Changes to a minibinder for a Pseudonocardia phage tail protein

Target, a phage tail protein from Pseudonocardia (possibly one domain of it): MAATPLNVAEPFSALDGLEVVYVPVIAATTNIPTRVEINAGTDLTSEITAWEGFEVEPGEIEIRRLGKRLRGSIPGEITITSGRLDILADRGNDDVRDVLPDGTVGYIVFMDEGDTPTKLMDIWPVRVNRLSKIRSMENATLLRVRFTHDELPVEDIVIPAAV

Starting binder and first reference: SRRSDRRLFNRALPRIARRLRELFPPGTEDWDAYFAYLANSAREAIASGEIKDADDMDAFLDARFRKIRRQLRQ

Co-folded model of the target and the binder:
């Protein structure tokens, strides 16, 4: 009897429907938003041109055993690769500068397959460390939002039903 | 303007949540219903011009919470 095969995946990408929402408040200590809290947020999706970070990295403490060639390890400090969003600046200044100025706290919610009930979302508690302008002679002017993280994300949460 | 409307609304949400927490446990049906009511009402009041600045928002929320507290006593 062989191991049960994993399901054959249906691959997808961010171009297929990723939505990113800034949620100003989540009341529950679980950091899981309700439908109404999500609905009160700001959808950043169409304005984001790039992102990086939003990664939990387990640390390791290396161990070396006398007489062994293998270098082992045990769990160490957990770190987060800080999130960054690159967002289009608006010519008329109606853009993310009104949503995520320096020091803003809240949550960045990733919905990899869009805001569809039954699909999954990841919730990232954040504080805006710095919102800065990135000028280019060759590309559109961007607003780069860098975050700090002092809480772990809550991942793979079922999106609540639409109202 | 749309710019100032976004800022005004987003700043109101934590204030709504803070005050509502005094009345209902977060995540309950009552909390959800009142949060949605207050958020939607604030959005509509901003769009109509009833709320133009932070002082208007304070007055708006004070009036709404007085009404809610009155209803809860009945």
């Amino acid at each position: 009897m062989a191991a049960t095969p994993l399901n054959v995946a249906e691959p997808f990408s961010a171009l297929d429907g990723l939505e990113v929402v800034y949620v100003p408040v989540i009341a529950a200590t679980t950091n899981i938003p309700t439908r109404v809290e999500i609905n009160a947020g700001t959808d950043l999706t169409s304005e984001i041109t790039a992102w990086e970070g939003f990664e939990v990295e387990p640390g390791e403490i290396e161990i070396r055993r006398l007489g062994k060639r293998l270098r082992g390890s045990i769990p160490g400090e957990i770190t987060i690769t800080s999130g960054r969003l690159d967002i289009l600046a608006d010519r008329g200044n109606d853009d993310v500068r009104d949503v995520l100025p320096d020091g803003t706290v809240g949550y960045i919610v990733f919905m990899d397959e869009g805001d569809t009930p039954t699909k999954l979302m990841d919730i990232w508690p954040v504080r805006v460390n710095r919102l800065s302008k990135i000028r280019s002679m060759e590309n559109a002017t961007l607003l780069r939002v860098r975050f700090t993280h002092d809480e772990l994300p809550v991942e793979d949460i079922v999106i609540p039903a639409a109202v | 303007s749309r710019r100032s409307d976004r800022r005004l609304f987003n700043r109101a949400l934590p204030r709504i949540a803070r005050r509502l927490r005094e009345l209902f446990p977060p995540g309950t049906e009552d909390w959800d219903a009142y949060f949605a009511y207050l958020a939607n009402s604030a959005r509509e009041a901003i769009a109509s011009g009833e709320i133009k600045d932070a002082d208007d928002m304070d007055a708006f929320l004070d009036a709404r919470f007085r009404k809610i507290r009155r209803q809860l006593r009945q």

All structures and outcomes were computed rather than measured, with each effect judged by comparing how the predicted interfaces scored.

1. R2Y replaced a binder arginine in helix 1 that packed against target D94 and formed a salt bridge with it. The variant scored about level with the reference and was not kept. Y2 retained the packing without the charge pair, and binder W31 and D32 lost contact with target E37 and T34, respectively. The bridge seemed dispensable, perhaps because binder R6 also paired with target D94.

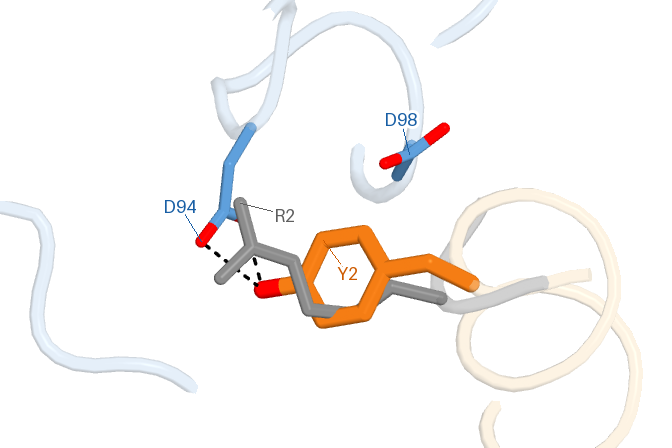
R2Y near target D94 and D98, with the old binder overlaid on the new pose, the old side chain gray, the new one orange and target residues blue. Each close-up shows one of several predicted models, with close polar atoms joined by dashes; a bond that most other predictions lack is treated as absent in the text.

2. N10Q/L13N altered two helix 1 residues: N10 grazed target P24, T42, D98 and V99, while L13 packed against target P24 and A40. This variant was far inferior by the score and was discarded. It could not be placed reliably on the target. A short polar amide at binder position 13 probably suited that nonpolar patch poorly, although the two changes were not separated.

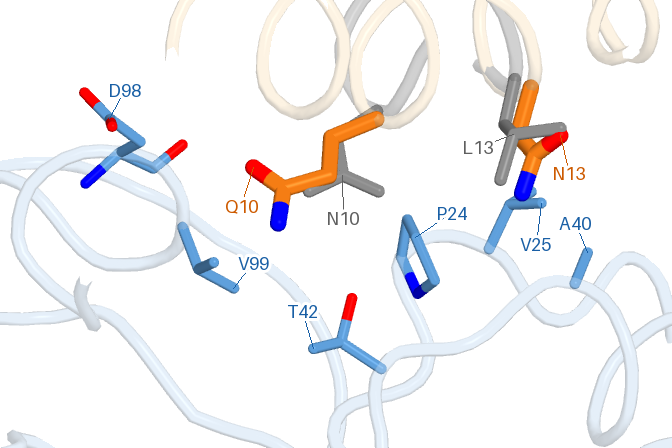
N10Q/L13N overlaid on the earlier pose, near target P24, A40, D98 and V99.

3. W31Y changed a helix 2 tryptophan that lay against target A27 and E37 in the starting design. The change was expected to enhance affinity greatly, and the variant became the reference. Y31 kept the packing on target A27 and added a hydrogen bond to target E37. Tyrosine likely suited this site because it offers both a ring for the alanine and a hydroxyl for the carboxylate.

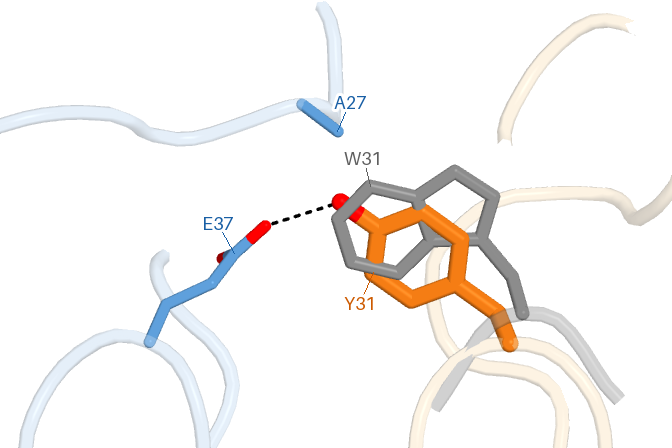
W31Y beside target A27 and E37.

4. In N10Q/A39L, the original N10 packed against target P24, and A39 in helix 2 had no consistent target contact. The score marked the variant as inferior, so the reference stood. Q10 touched target Y22, P24 and V99 and hydrogen-bonded to the V99 backbone, L39 reached target A40, and binder R6 paired with target D98. However, binder D32 and A36 lost their packing on target T34 and V36, respectively. The larger leucine may have displaced helix 2, offsetting the gains.

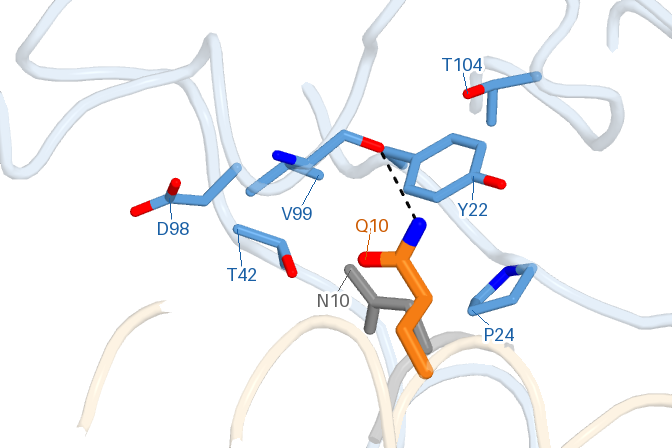
N10Q near target Y22, P24 and V99.

5. R7W/A17D/F35L spanned helices 1 and 2. R7 formed a salt bridge with target D98, A17 touched target V25, and F35 rested on target V25, V36, E37 and A40. A large reduction in affinity was expected, and the changes were dropped. No dependable binding pose emerged. The lost charge pair, a carboxylate beside a valine and the missing aromatic ring were all plausible causes.

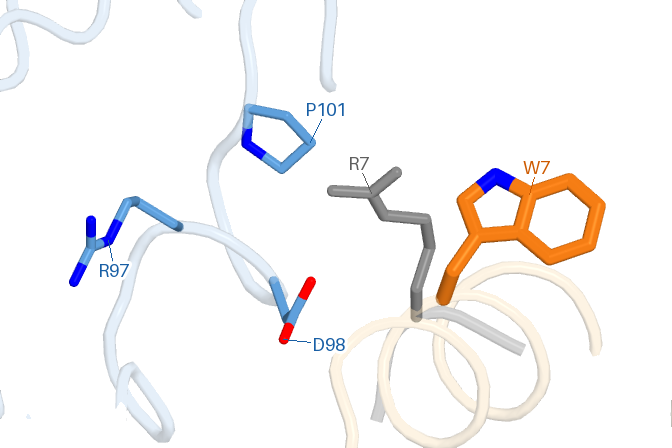
R7W overlaid on the earlier pose, near target R97, D98 and P101.

6. A17F/Y31L replaced the alanine against target V25 and the tyrosine that packed on target A27 and hydrogen-bonded to target E37. The variant proved far inferior by the score and was set aside. Its position on the target was uncertain. Phenylalanine may have been too large for the alanine's space, and leucine could not supply the hydrogen bond, but neither effect was isolated.

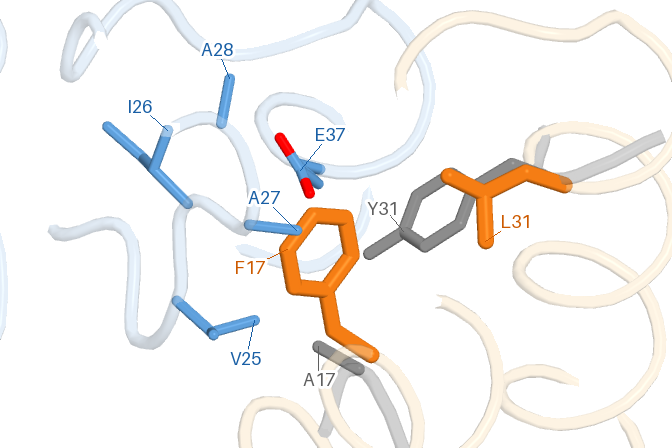
A17F/Y31L overlaid on the earlier pose, near target V25, A27 and E37.

7. P14V/R19N changed a helix 1 proline that touched target V25 and an arginine with no lasting target contact. The pair was expected to enhance affinity and was carried into the reference. V14 covered both target P24 and V25, while N19 made no stable contact. Binder R21 gained packing on target A27, and binder Y31 on target E37. Binder R2 lost its bridge to target D94, and binder D32 and F35 left target T34 and V25, respectively. Valine may have helped through wider nonpolar contact and by restoring a helical backbone NH, though a contribution from R19N could not be excluded.

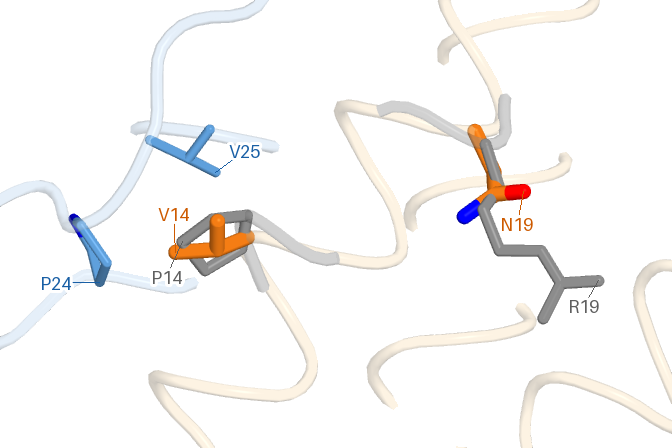
P14V/R19N, with target P24 and V25.

8. N10Q alone lengthened the amide side chain that packed against target P24. The score hardly moved, and the reference was retained. Q10 kept that packing and hydrogen-bonded to the target V99 backbone. Binder R7 exchanged a hydrogen bond to the target R97 backbone for bonds to the target V99 backbone and T104, while binder V14 left target P24. These shifts apparently balanced out. The result also cast suspicion on L13N and A39L in variants 2 and 4, although those had different references.

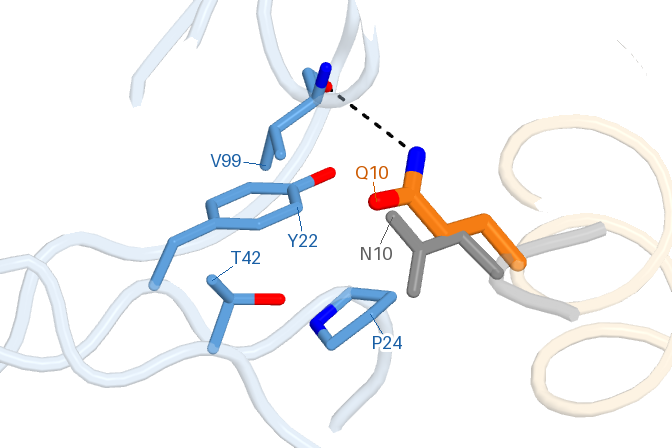
N10Q among target Y22, P24, T42 and V99.

9. L13Q/R21A/P26S altered three contacting residues: L13 on target P24 and A40, R21 on target A27, and the loop residue P26 on target A27 and A28. These changes were expected to reduce affinity and were not adopted. Q13 kept both contacts and added a hydrogen bond to the target A40 backbone, S26 kept the proline's partners, and A21 only brushed target A27. The cost may have come from burying a polar group, shortening residue 21 or loosening the binder loop.

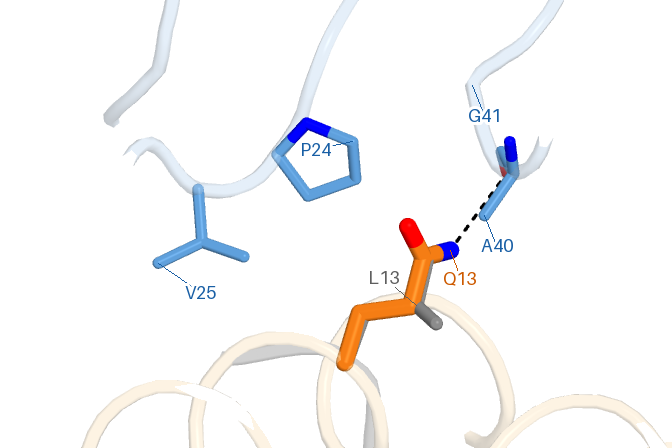
L13Q near target P24, V25, A40 and G41.

10. L13I exchanged the leucine on target P24 and A40 for its isomer. The variant and the reference were comparable by the score, so leucine stayed. I13 made the same contacts, and binder F9 also reached target A40. The patch appeared to accept either shape of a hydrocarbon side chain of this size.

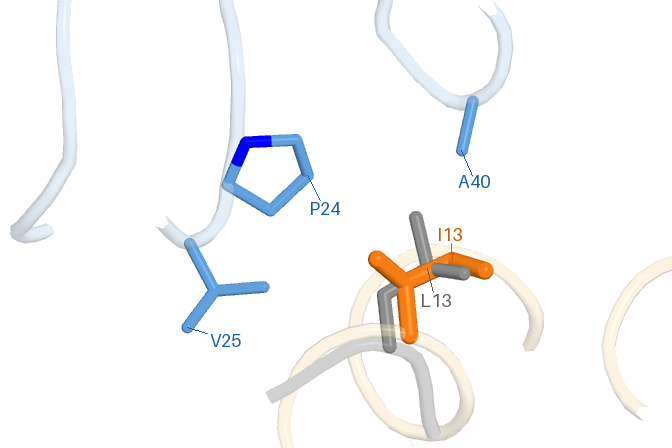
L13I beside target P24, V25 and A40.

11. F65M changed a helix 3 residue with no regular target contact. No appreciable change in affinity was expected, and the variant was not kept. M65 likewise stayed off the target. Binder R2 regained its salt bridge with target D94 without evident benefit, consistent with variant 1.

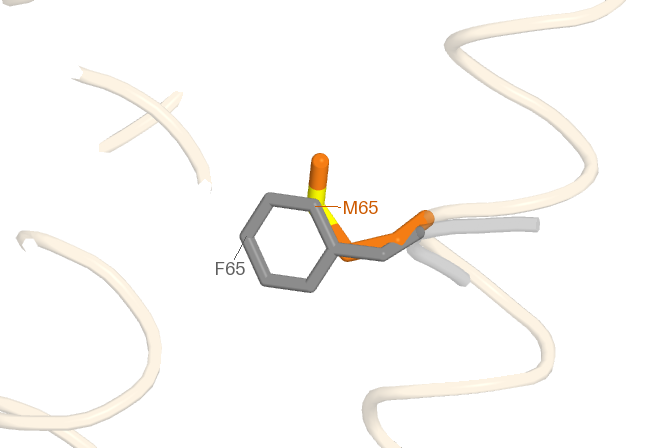
F65M, with no target residue close enough to be drawn.

12. N10Q/L13I/A36V combined changes at N10, which touched target P24, L13, which touched target P24 and A40, and A36 in helix 2, which only grazed target V36. By the score this variant was superior, and it became the reference. Q10 packed on target V99 and hydrogen-bonded to its backbone, I13 kept the leucine's contacts, and binder V36 packed against target V36. Binder R7 lost its bond to the target R97 backbone. Since N10Q and L13I were each neutral alone, the new valine contact was a plausible source of the gain, but the changes may have acted jointly.

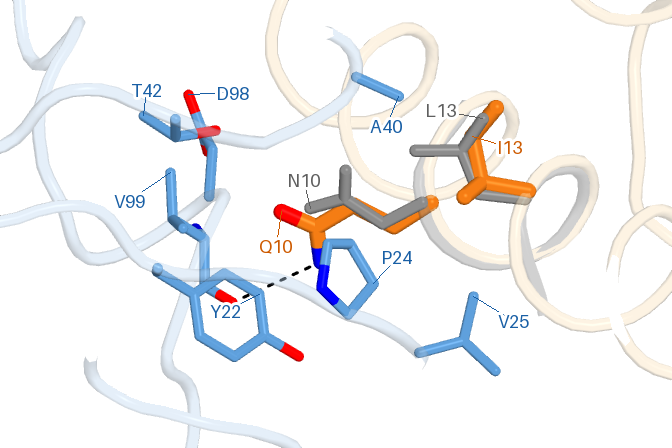
N10Q and L13I near target P24, A40 and V99.

13. R3A shortened a helix 1 arginine that packed and formed a salt bridge with target D98 but also lay near the like charge of target R97. The score was essentially unchanged, and arginine was retained. A3 still touched target D98. Losing the attraction may have been offset by relief of the repulsion.

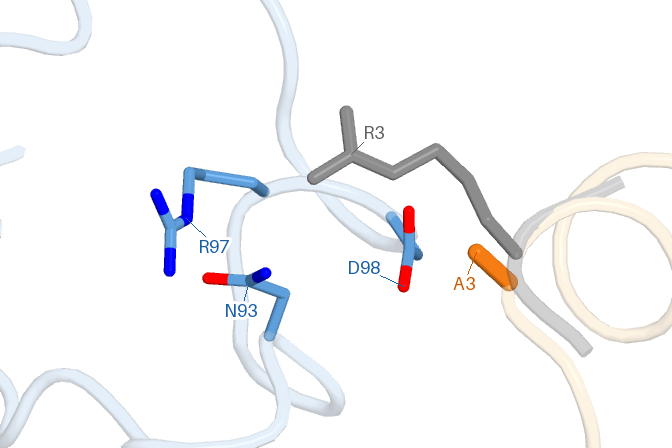
R3A near target N93, R97 and D98.

14. A17G removed the helix 1 methyl group that packed against target V25. Expected affinity remained about the same, and the reference stood. G17 made only glancing contact with target V25 and A27. Binder F35 took up contact with target V25 as binder V14 lost it, and binder Y31 left target V36. The methyl group seemed unnecessary, whereas both variants with larger residues here had scored poorly, albeit alongside other changes.

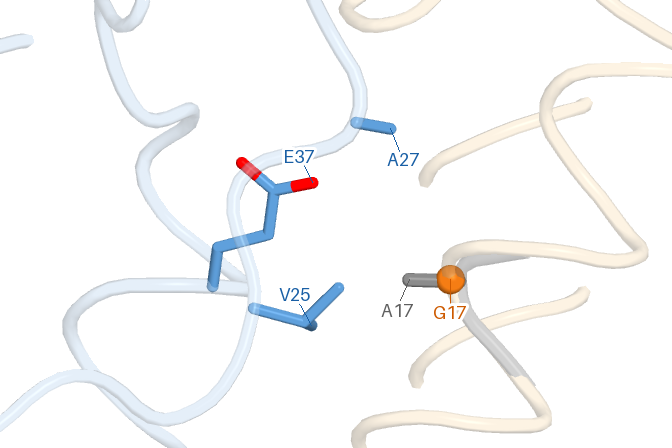
A17G near target V25, A27 and E37.

15. A47K/K67E added a charge in helix 2 and reversed one in helix 3, at positions lacking persistent target contacts. The variant was neither superior nor inferior by the score and was not carried forward. Both new residues remained clear of the target, which probably explained the indifference.

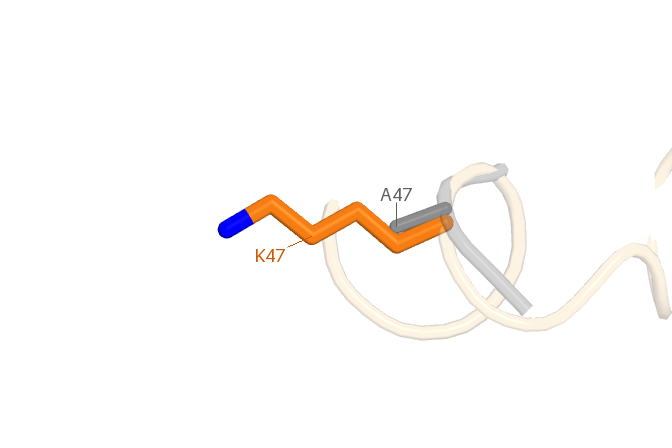
A47K, with no target residue near enough to be shown.

16. I13V/Y31F/F35V trimmed three interface residues. I13 packed on target P24 and A40, Y31 packed on target A27 and V36 and hydrogen-bonded to target E37, and F35 lay on target V36, E37 and A40. The combination was expected to reduce affinity sharply and was discarded. No trustworthy pose was obtained. Losing nonpolar bulk at two sites and the hydroxyl at the third probably undermined the interface, though the share of each was unknown.

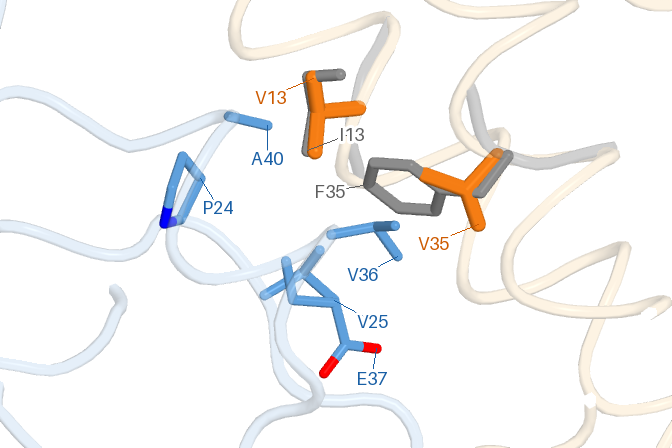
I13V and F35V overlaid on the earlier pose, near target P24, V36, E37 and A40.

17. N40D placed a negative charge in helix 2, where the asparagine had no sustained target contact. The score showed no real difference, and the reference was kept. Binder D40 also made no stable contact, so its charge probably mattered little. Elsewhere, binder R6 gained a salt bridge with target D98, and binder Y31 lost its packing on target V36.

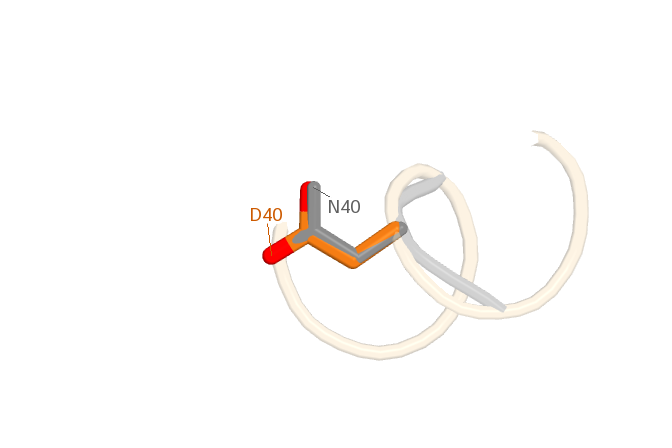
N40D, with no target residue within drawing range.

Variant 12 was the best design overall, carrying N10Q/L13I/P14V/R19N/W31Y/A36V relative to the start. It was far superior to the starting binder by the score, and its interface was predicted with confidence.

Final binder: SRRSDRRLFQRAIVRIARNLRELFPPGTEDYDAYFVYLANSAREAIASGEIKDADDMDAFLDARFRKIRRQLRQ

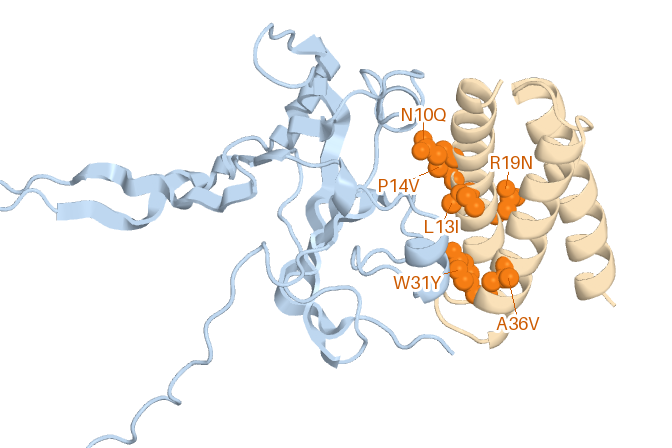
The final complex, with the target pale blue, the binder pale orange and the side chains that differ from the start as orange spheres.

The predictions favored a binder that covered the target's largely nonpolar surface at P24, V25, A27, V36 and A40. The clearest preference was for tyrosine at binder position 31, packing on target A27 and hydrogen-bonding to target E37. The best design surrounded it with phenylalanine at 35, valine at 14 and 36, and isoleucine at 13, where leucine had scored similarly. A small residue sufficed at 17, and binder R21 and P26 lay against target A27. At the polar edge, binder Q10 bonded to the target V99 backbone and binder R2, R3 and R6 paired with target D94 or D98, although neither Q10 nor the charge at 2 or 3 mattered much alone. The changes tried at 40, 47, 65 and 67 were neutral.

The predictions disfavored variants with polar residues at binder position 13, bulk or charge at 17, leucine at 39, tryptophan at 7, no hydroxyl on a replacement for Y31, or a smaller side chain at 35. Each of these was tested only alongside other changes, so they are best avoided as suspects rather than as established causes.